# Fitting a minibinder to ribosomal protein S18-alanine N-acetyltransferase

The starting design is an 80-residue minibinder that rests its four strands and nearby loops against ribosomal protein S18-alanine N-acetyltransferase from Varibaculum. All structures and outcomes here are computed predictions, not laboratory measurements.

Target: MSSCVSLSLEDVPALLALEKACFGGEAFTDTQLRQLLSARYGLAMGIWEDSLLVGAALLEVLVPESELHSLAVLPGKRRRGLGAALLKSALSAARKRGATEMFLEVRRSNQAAIALYERAGFAALSVRRGYYSHPREDALVMRKRLASPSPGPIGVEITSP

Starting binder: SALLAALAATLAAPDADADASRPLAPIGPVYYSADGRFRMRRRPRRGGRWQIVVRVRDDDTWYRLTRDEGNRDVEIIPID

Structure prediction before any mutation:
């Protein structure tokens, strides 16, 4: 039903509006969004309903790492699986580019987002004290491993010289 | 270890803040060591802020070091 599409510099006004609606004064700025989308390692994807951007993911891929900078869904559009779809698309894009892991930070109080990330295979690594403001709050740092070059048993994979 | 301690001290130094006070901290160049054990960059943080992120191998373990704009504490996370 909802499909994720790549976003480009032309979409920055919509991205900014979405960020402000979701994060207020803690939103990424116009300048930051343009810098991310102009960088060779920056990526954004979104879900549109008509001409409204209802959700987006912002990430960077610097192999072997990737970083999910934002996963945002308009408040009135939540709990419809859009966050999971965006996360799946972001993970796919990172893996396709050769990343073997993805990192993110999330407010420790954001139980819904943490549950979403845990279901997607992220695990907590660390706590960053006082990372967020308004209100001041610690962040949970989470990571998902994306690839294991040789995960299977030797008997399944046969290599001939 | 000595490398990890030295990097943390360098990231905590006052000179690291000089570039952080610029109104437009770019998503700038990525710096790599020749031996592949070190990578550093600035990345955006919400609210118009930035942070320095380092990936470094020390003693067979990979670590991620981060330092936020305006904060001299350096977070060190083993990432295997």
């Amino acid at each position: 039903m909802s499909s994720c599409v790549s976003l480009s510099l032309e979409d920055v006004p919509a991205l900014l509006a979405l960020e402000k609606a979701c994060f207020g004064g803690e939103a990424f700025t116009d300048t930051q969004l343009r810098q991310l989308l102009s960088a060779r390692y920056g990526l954004a994807m979104g879900i549109w309903e008509d001409s409204l951007l209802v959700g987006a993911a912002l990430l960077e891929v610097l192999v072997p790492e990737s970083e999910l900078h934002s996963l945002a869904v308009l408040p009135g559009k939540r709990r419809r699986g859009l966050g999971a779809a965006l996360l799946k698309s972001a993970l796919s894009a990172a893996r396709k580019r050769g990343a073997t892991e993805m990192f993110l930070e999330v407010r420790r109080s954001n139980q819904a987002a943490i549950a979403l990330y845990e279901r997607a295979g992220f695990a907590a690594l660390s706590v960053r004290r006082g990372y967020y403001s308004h209100p001041r709050e610690d962040a949970l740092v989470m990571r998902k491993r994306l690839a294991s070059p040789s995960p299977g048993p030797i008997g399944v994979e046969i290599t001939s010289p | 270890s000595a490398l990890l301690a030295a990097l943390a001290a360098t990231l905590a130094a006052p000179d690291a803040d000089a570039d952080a006070s610029r109104p437009l901290a770019p998503i700038g160049p990525v710096y790599y060591s020749a031996d592949g054990r070190f990578r550093m960059r600035r990345r955006p943080r919400r609210g118009g802020r930035w942070q320095i992120v380092v990936r470094v191998r020390d003693d067979d373990t990979w670590y991620r070091l981060t330092r936020d704009e305006g904060n001299r504490d350096v977070e060190i996370i083993p990432i295997d």

Binder arginines 39, 41, 43, 55 and 64 face an acidic patch formed by the target's Glu60, Glu65, Glu67, Glu101 and Glu105. From a loop, binder Arg46 reaches target Glu19. Hydrophobic contacts round out the interface, with binder Ile27 against target Leu36 and binder Ile79 against target Phe103.

Each variant mutates the binder and is compared with the baseline, the best design so far.

## Valine at 45, tyrosine at 48

Q: What happens with valine in place of Arg45 and tyrosine in place of Gly48?

A: The pair is predicted to destabilize the complex severely. Arg45 normally lies against target Tyr131 and hydrogen-bonds to its backbone, while Gly48 skims target Ala27, Thr29 and Gln32. The variant has no reliable pose; lost reach at 45 or crowding at 48 could be responsible.

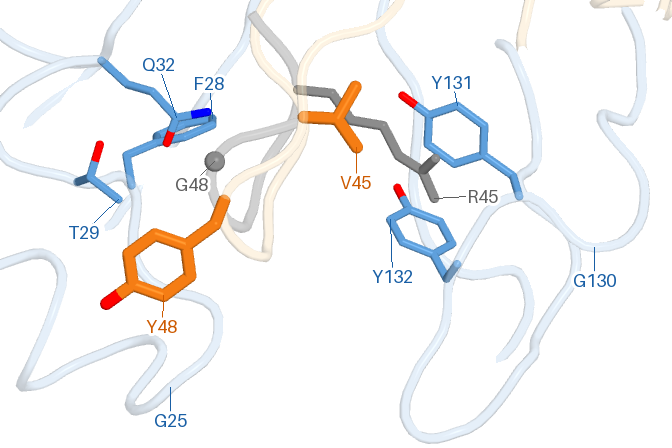
Valine at 45 and tyrosine at 48 near target Gln32 and Tyr131, with old side chains gray, new ones orange and target residues blue. The close-ups each come from a single predicted structure, whose polar contacts are dashed; the text follows the consensus of the predictions, so the two can differ.

## Glutamate at 25, leucine at 67

Q: What about glutamate in place of Ala25 and leucine in place of Arg67?

A: The predicted effect is neutral, so the baseline stays. Ala25 only brushes target Gln35, and neither Arg67 nor the replacements make lasting contact.

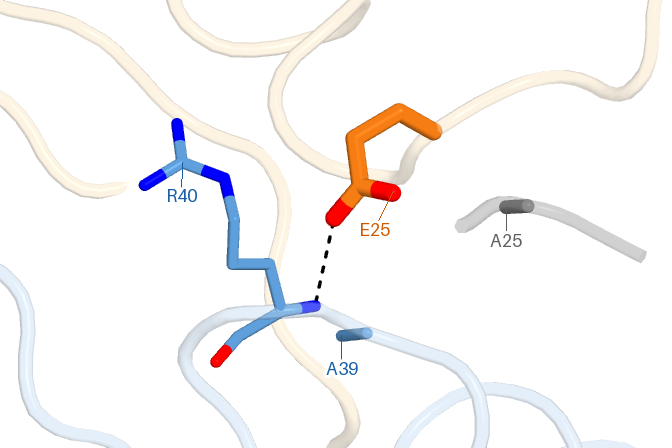
Glutamate at 25 with target Ala39 and Arg40, the old binder overlaid on the new pose.

## Threonine at 27, glutamate at 55

Q: How does threonine in place of Ile27 fare with glutamate in place of Arg55?

A: The modelled interface deteriorates. Position 27 loses its packing against target Gln35 and Leu36, position 55 loses its salt bridges to target Glu65 and Glu101, and the binder shifts. The acidic patch probably repels the new glutamate.

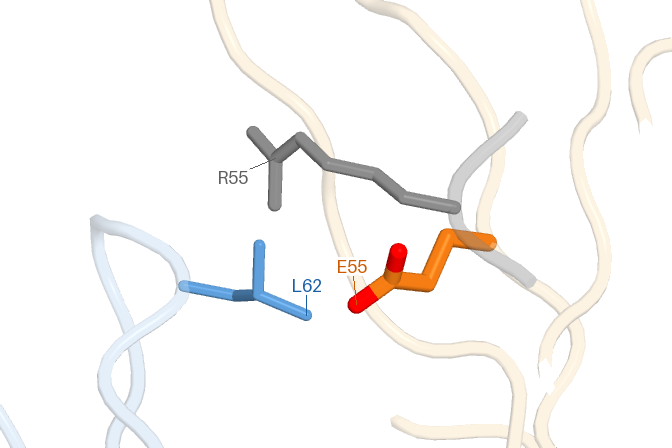
Glutamate at 55 with target Leu62, the old binder overlaid on the new pose.

## Histidine at 43, tyrosine at 45

Q: What follows from histidine in place of Arg43 and tyrosine in place of Arg45?

A: The variant underperforms badly in silico and cannot be placed with confidence. Arg43 forms salt bridges with target Glu67 and Glu105, which a shorter, mostly neutral histidine would struggle to keep. Tyrosine also removes the charge at 45.

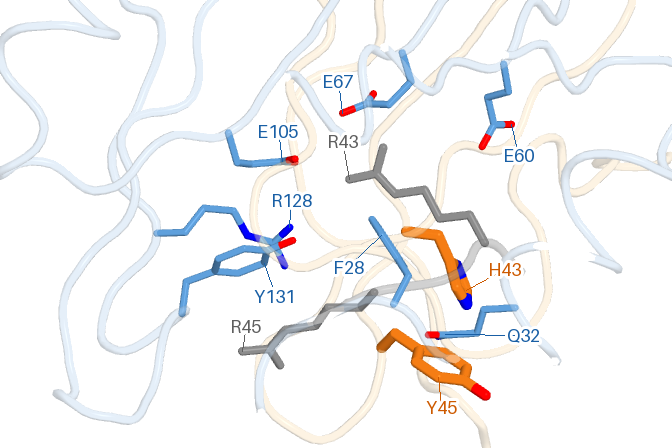
Histidine at 43 and tyrosine at 45, overlaid on the earlier pose, with target Glu67, Glu105 and Tyr131.

## Valine at 27 and 77

Q: What does valine in place of both Ile27 and Ile77 do?

A: The modelled interface holds about level, and neither mutation is kept. Val27 meets target Gln35 and Tyr41, while Val77 retains target Leu125, suggesting that smaller hydrophobic residues suffice here.

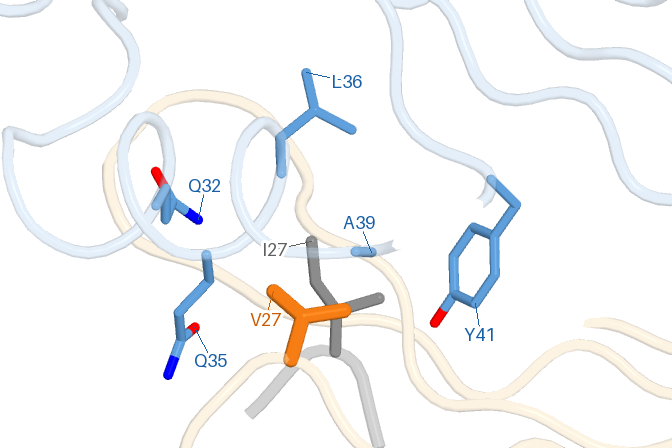
Valine at 27 with target Gln35, Leu36 and Tyr41.

## Arginine at 24, glutamine at 45

Q: And arginine in place of Leu24, with glutamine in place of Arg45?

A: The predicted effect is strongly negative, and no dependable pose emerges. Leu24 has no persistent target contact, so suspicion falls on losing Arg45 beside target Tyr131.

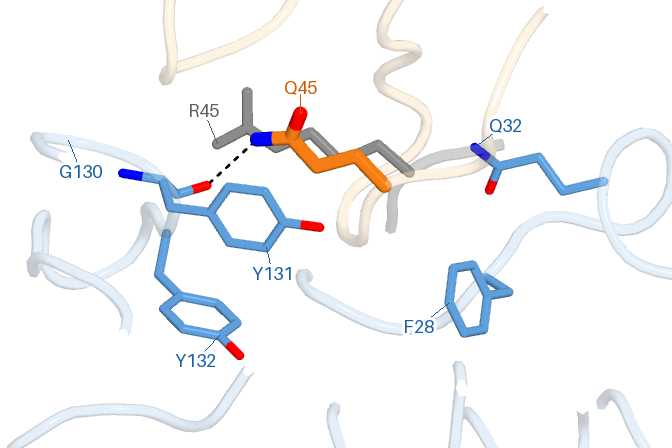
Glutamine at 45 with target Gln32 and Tyr131.

## Leucine at 49, glutamine at 75

Q: What comes of leucine in place of Arg49 and glutamine in place of Glu75?

A: They are predicted to destabilize the complex greatly, leaving its arrangement uncertain. Arg49 bonds to target Gln32 through its own backbone, and Glu75 only grazes the target around Arg128. These contacts do not explain so large a loss.

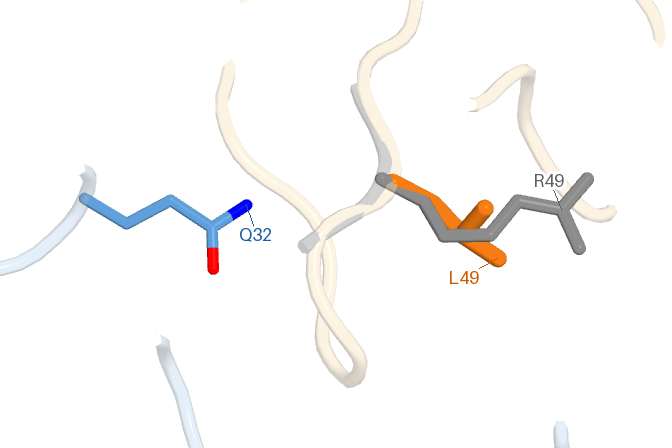
Leucine at 49 with target Gln32.

## Alanine at 45, tryptophan at 80

Q: How about alanine in place of Arg45 and tryptophan in place of Asp80?

A: The modelled interface deteriorates sharply, with no trustworthy pose. Alanine is probably too short to reach target Tyr131, though added bulk near target Arg143 and Arg145 may contribute.

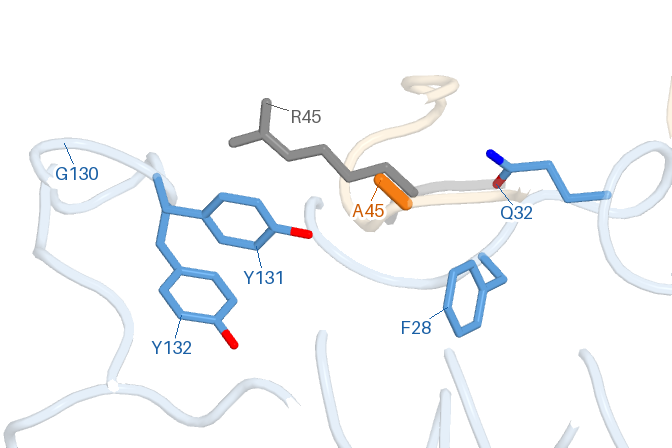
Alanine at 45 with target Phe28, Gln32 and Tyr131.

## Leucine at 46, asparagine at 51

Q: What results from leucine in place of Arg46 and asparagine in place of Gln51?

A: In silico, this variant underperforms by a wide margin and finds no convincing placement. Arg46 nestles against target Phe23, Glu26 and Phe28, pairs with Glu19 and hydrogen-bonds to Ser70. Leucine cannot supply those polar bonds, which likely matters more than shortening the lightly engaged Gln51.

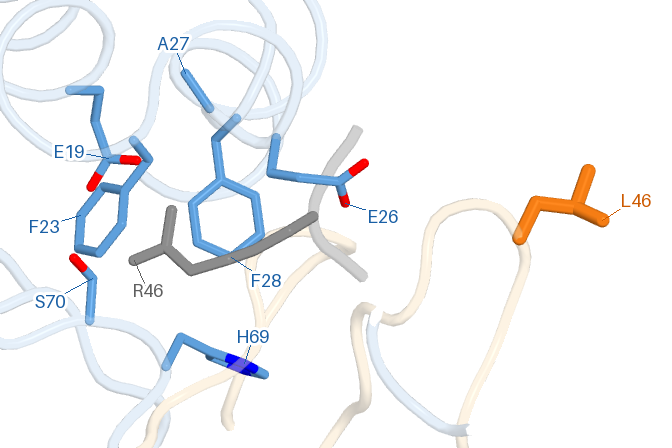
Leucine at 46, overlaid on the earlier pose, with target Glu19, Phe23, Phe28 and Ser70.

## Leucine at 55, aspartate at 67

Q: What happens with leucine in place of Arg55 and aspartate in place of Arg67?

A: The predicted effect is heavily negative. Leu55 gives up the salt bridges to target Glu65 and Glu101, and binder Asp68 loses its bridge to target Arg128. Position 67 stays out of steady contact, pointing to the missing charge at 55.

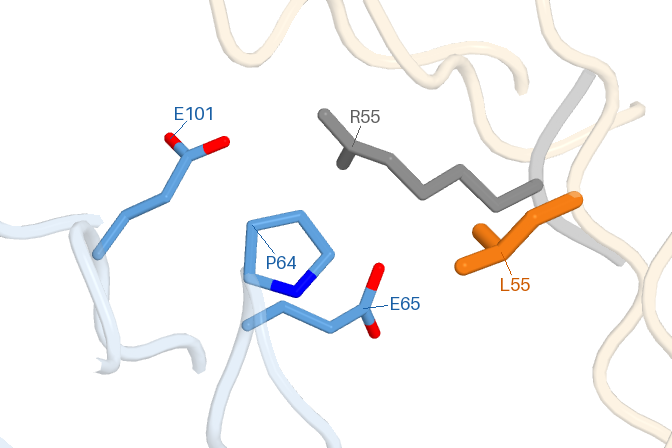
Leucine at 55 with target Pro64, Glu65 and Glu101.

## Aspartate at 24, valine at 75

Q: How does aspartate in place of Leu24 fare with valine in place of Glu75?

A: The variant roughly matches the baseline in silico and is not adopted. Position 24 remains unengaged. Val75 leans on target Arg128, while binder Ile79 loses its backbone hydrogen bond to target Arg143.

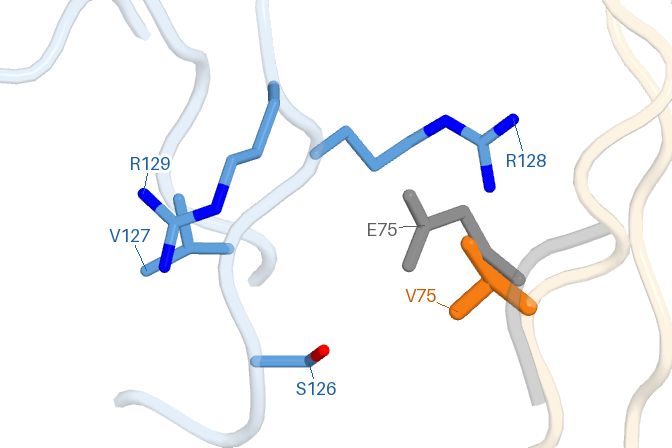
Valine at 75 with target Ser126, Val127 and Arg128.

## Lysine at 43 and 45

Q: What does lysine in place of both Arg43 and Arg45 do?

A: The pair is predicted to stabilize the complex, and this variant becomes the baseline. Lys43 keeps the salt bridges to target Glu67 and Glu105, and Lys45 keeps the contacts with target Gln32 and Tyr131. Binder Arg41 gains a bridge to target Glu67, and binder Gln51 gains hydrogen bonds to target Arg128 and Tyr131. Lysine preserves the charge, and its slimmer tip may let neighbors settle closer.

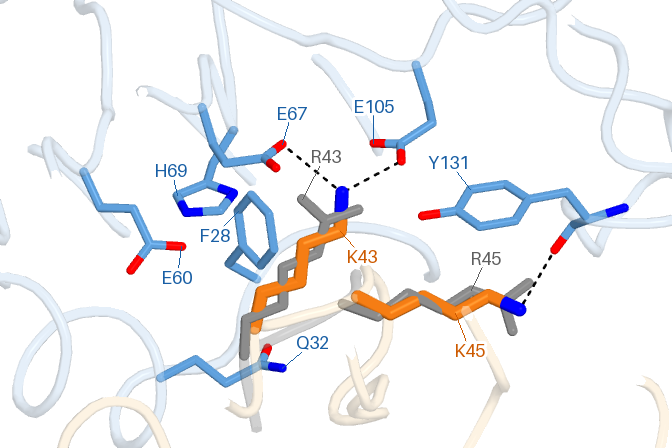
Lysines at 43 and 45 with target Gln32, Glu67, Glu105 and Tyr131.

## Methionine at 41, valine at 48

Q: What about methionine in place of Arg41 and valine in place of Gly48?

A: The modelled interface deteriorates severely. Met41 still touches target Leu62 but loses the salt bridges to Glu60, Glu65 and Glu67. Val48 keeps its backbone bond to target Gln32, yet binder Gly47 loses its bond to target Ala27. Lost charge and a strained loop may both contribute.

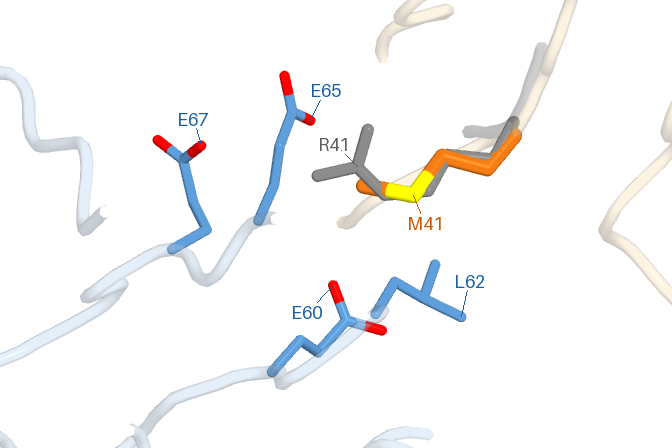
Methionine at 41 with target Glu60, Leu62, Glu65 and Glu67.

## Threonine at 27, asparagine at 46

Q: What follows from threonine in place of Ile27 and asparagine in place of Arg46?

A: The predicted effect is strongly negative, and the pose becomes unreliable. In the baseline, Ile27 rests on target Leu36 and Ala39, which may suit polar threonine poorly. Asparagine lacks arginine's charge and probably its reach to target Glu19.

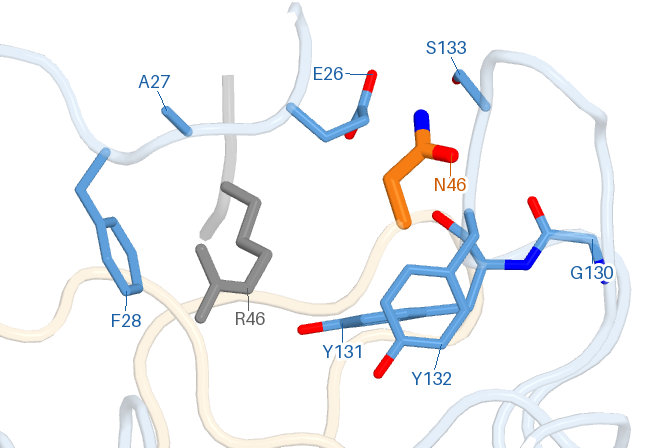
Asparagine at 46, overlaid on the earlier pose, with target Glu26, Phe28 and Tyr131.

## Glycine at 49, histidine at 75

Q: What comes of glycine in place of Arg49 and histidine in place of Glu75?

A: The variant outperforms the baseline in silico, and both mutations are kept. Gly49 preserves the backbone bond to target Gln32, which needs no side chain. His75 gives up the baseline's salt bridge to target Arg128 but still rests against it, keeps a hydrogen bond to target Ser126 and adds one to the backbone of target Val127. Either that bond or glycine's flexibility could explain the gain.

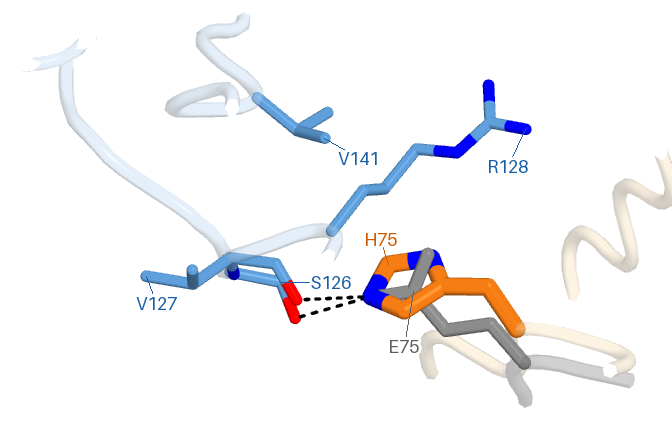
Histidine at 75 with target Ser126, Val127 and Arg128.

## The final design

The best design carries lysine in place of Arg43 and Arg45, glycine in place of Arg49 and histidine in place of Glu75. It far outperforms the starting design in silico, with a confidently predicted interface.

Final binder: SALLAALAATLAAPDADADASRPLAPIGPVYYSADGRFRMRRKPKRGGGWQIVVRVRDDDTWYRLTRDEGNRDVHIIPID

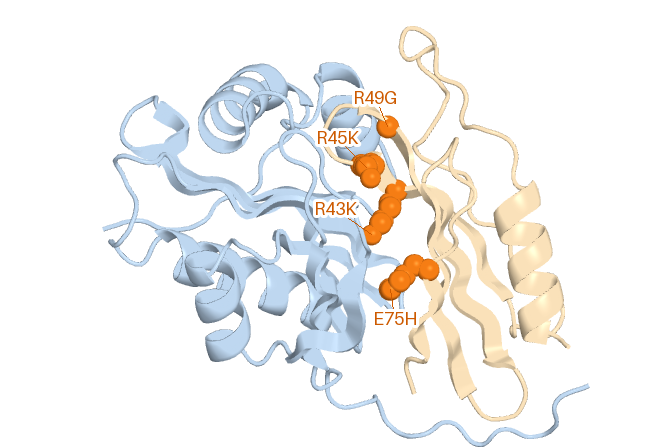
The final complex, with the target pale blue, the binder pale orange and the mutated side chains as orange spheres.

## What this target wants

The predictions favor long, positive side chains facing the target's glutamates: arginine at binder positions 39, 41, 55 and 64, and lysine at 43. They also favor arginine at 46, which combines packing with polar bonds, and lysine or arginine at 45 beside target Tyr131.

Around this core, the models favor hydrophobic residues at binder positions 27, 30, 77 and 79. Glycines at 47 to 49 offer backbone hydrogen bonds, and histidine at 75 suits the target strand around Val127.

The predictions argue against removing positive charge at binder positions 41, 43, 45, 46 or 55 and, more tentatively, against bulk at 48, threonine at 27 or leucine at 49. Every mutation comes paired with another, so each single-position preference remains an inference.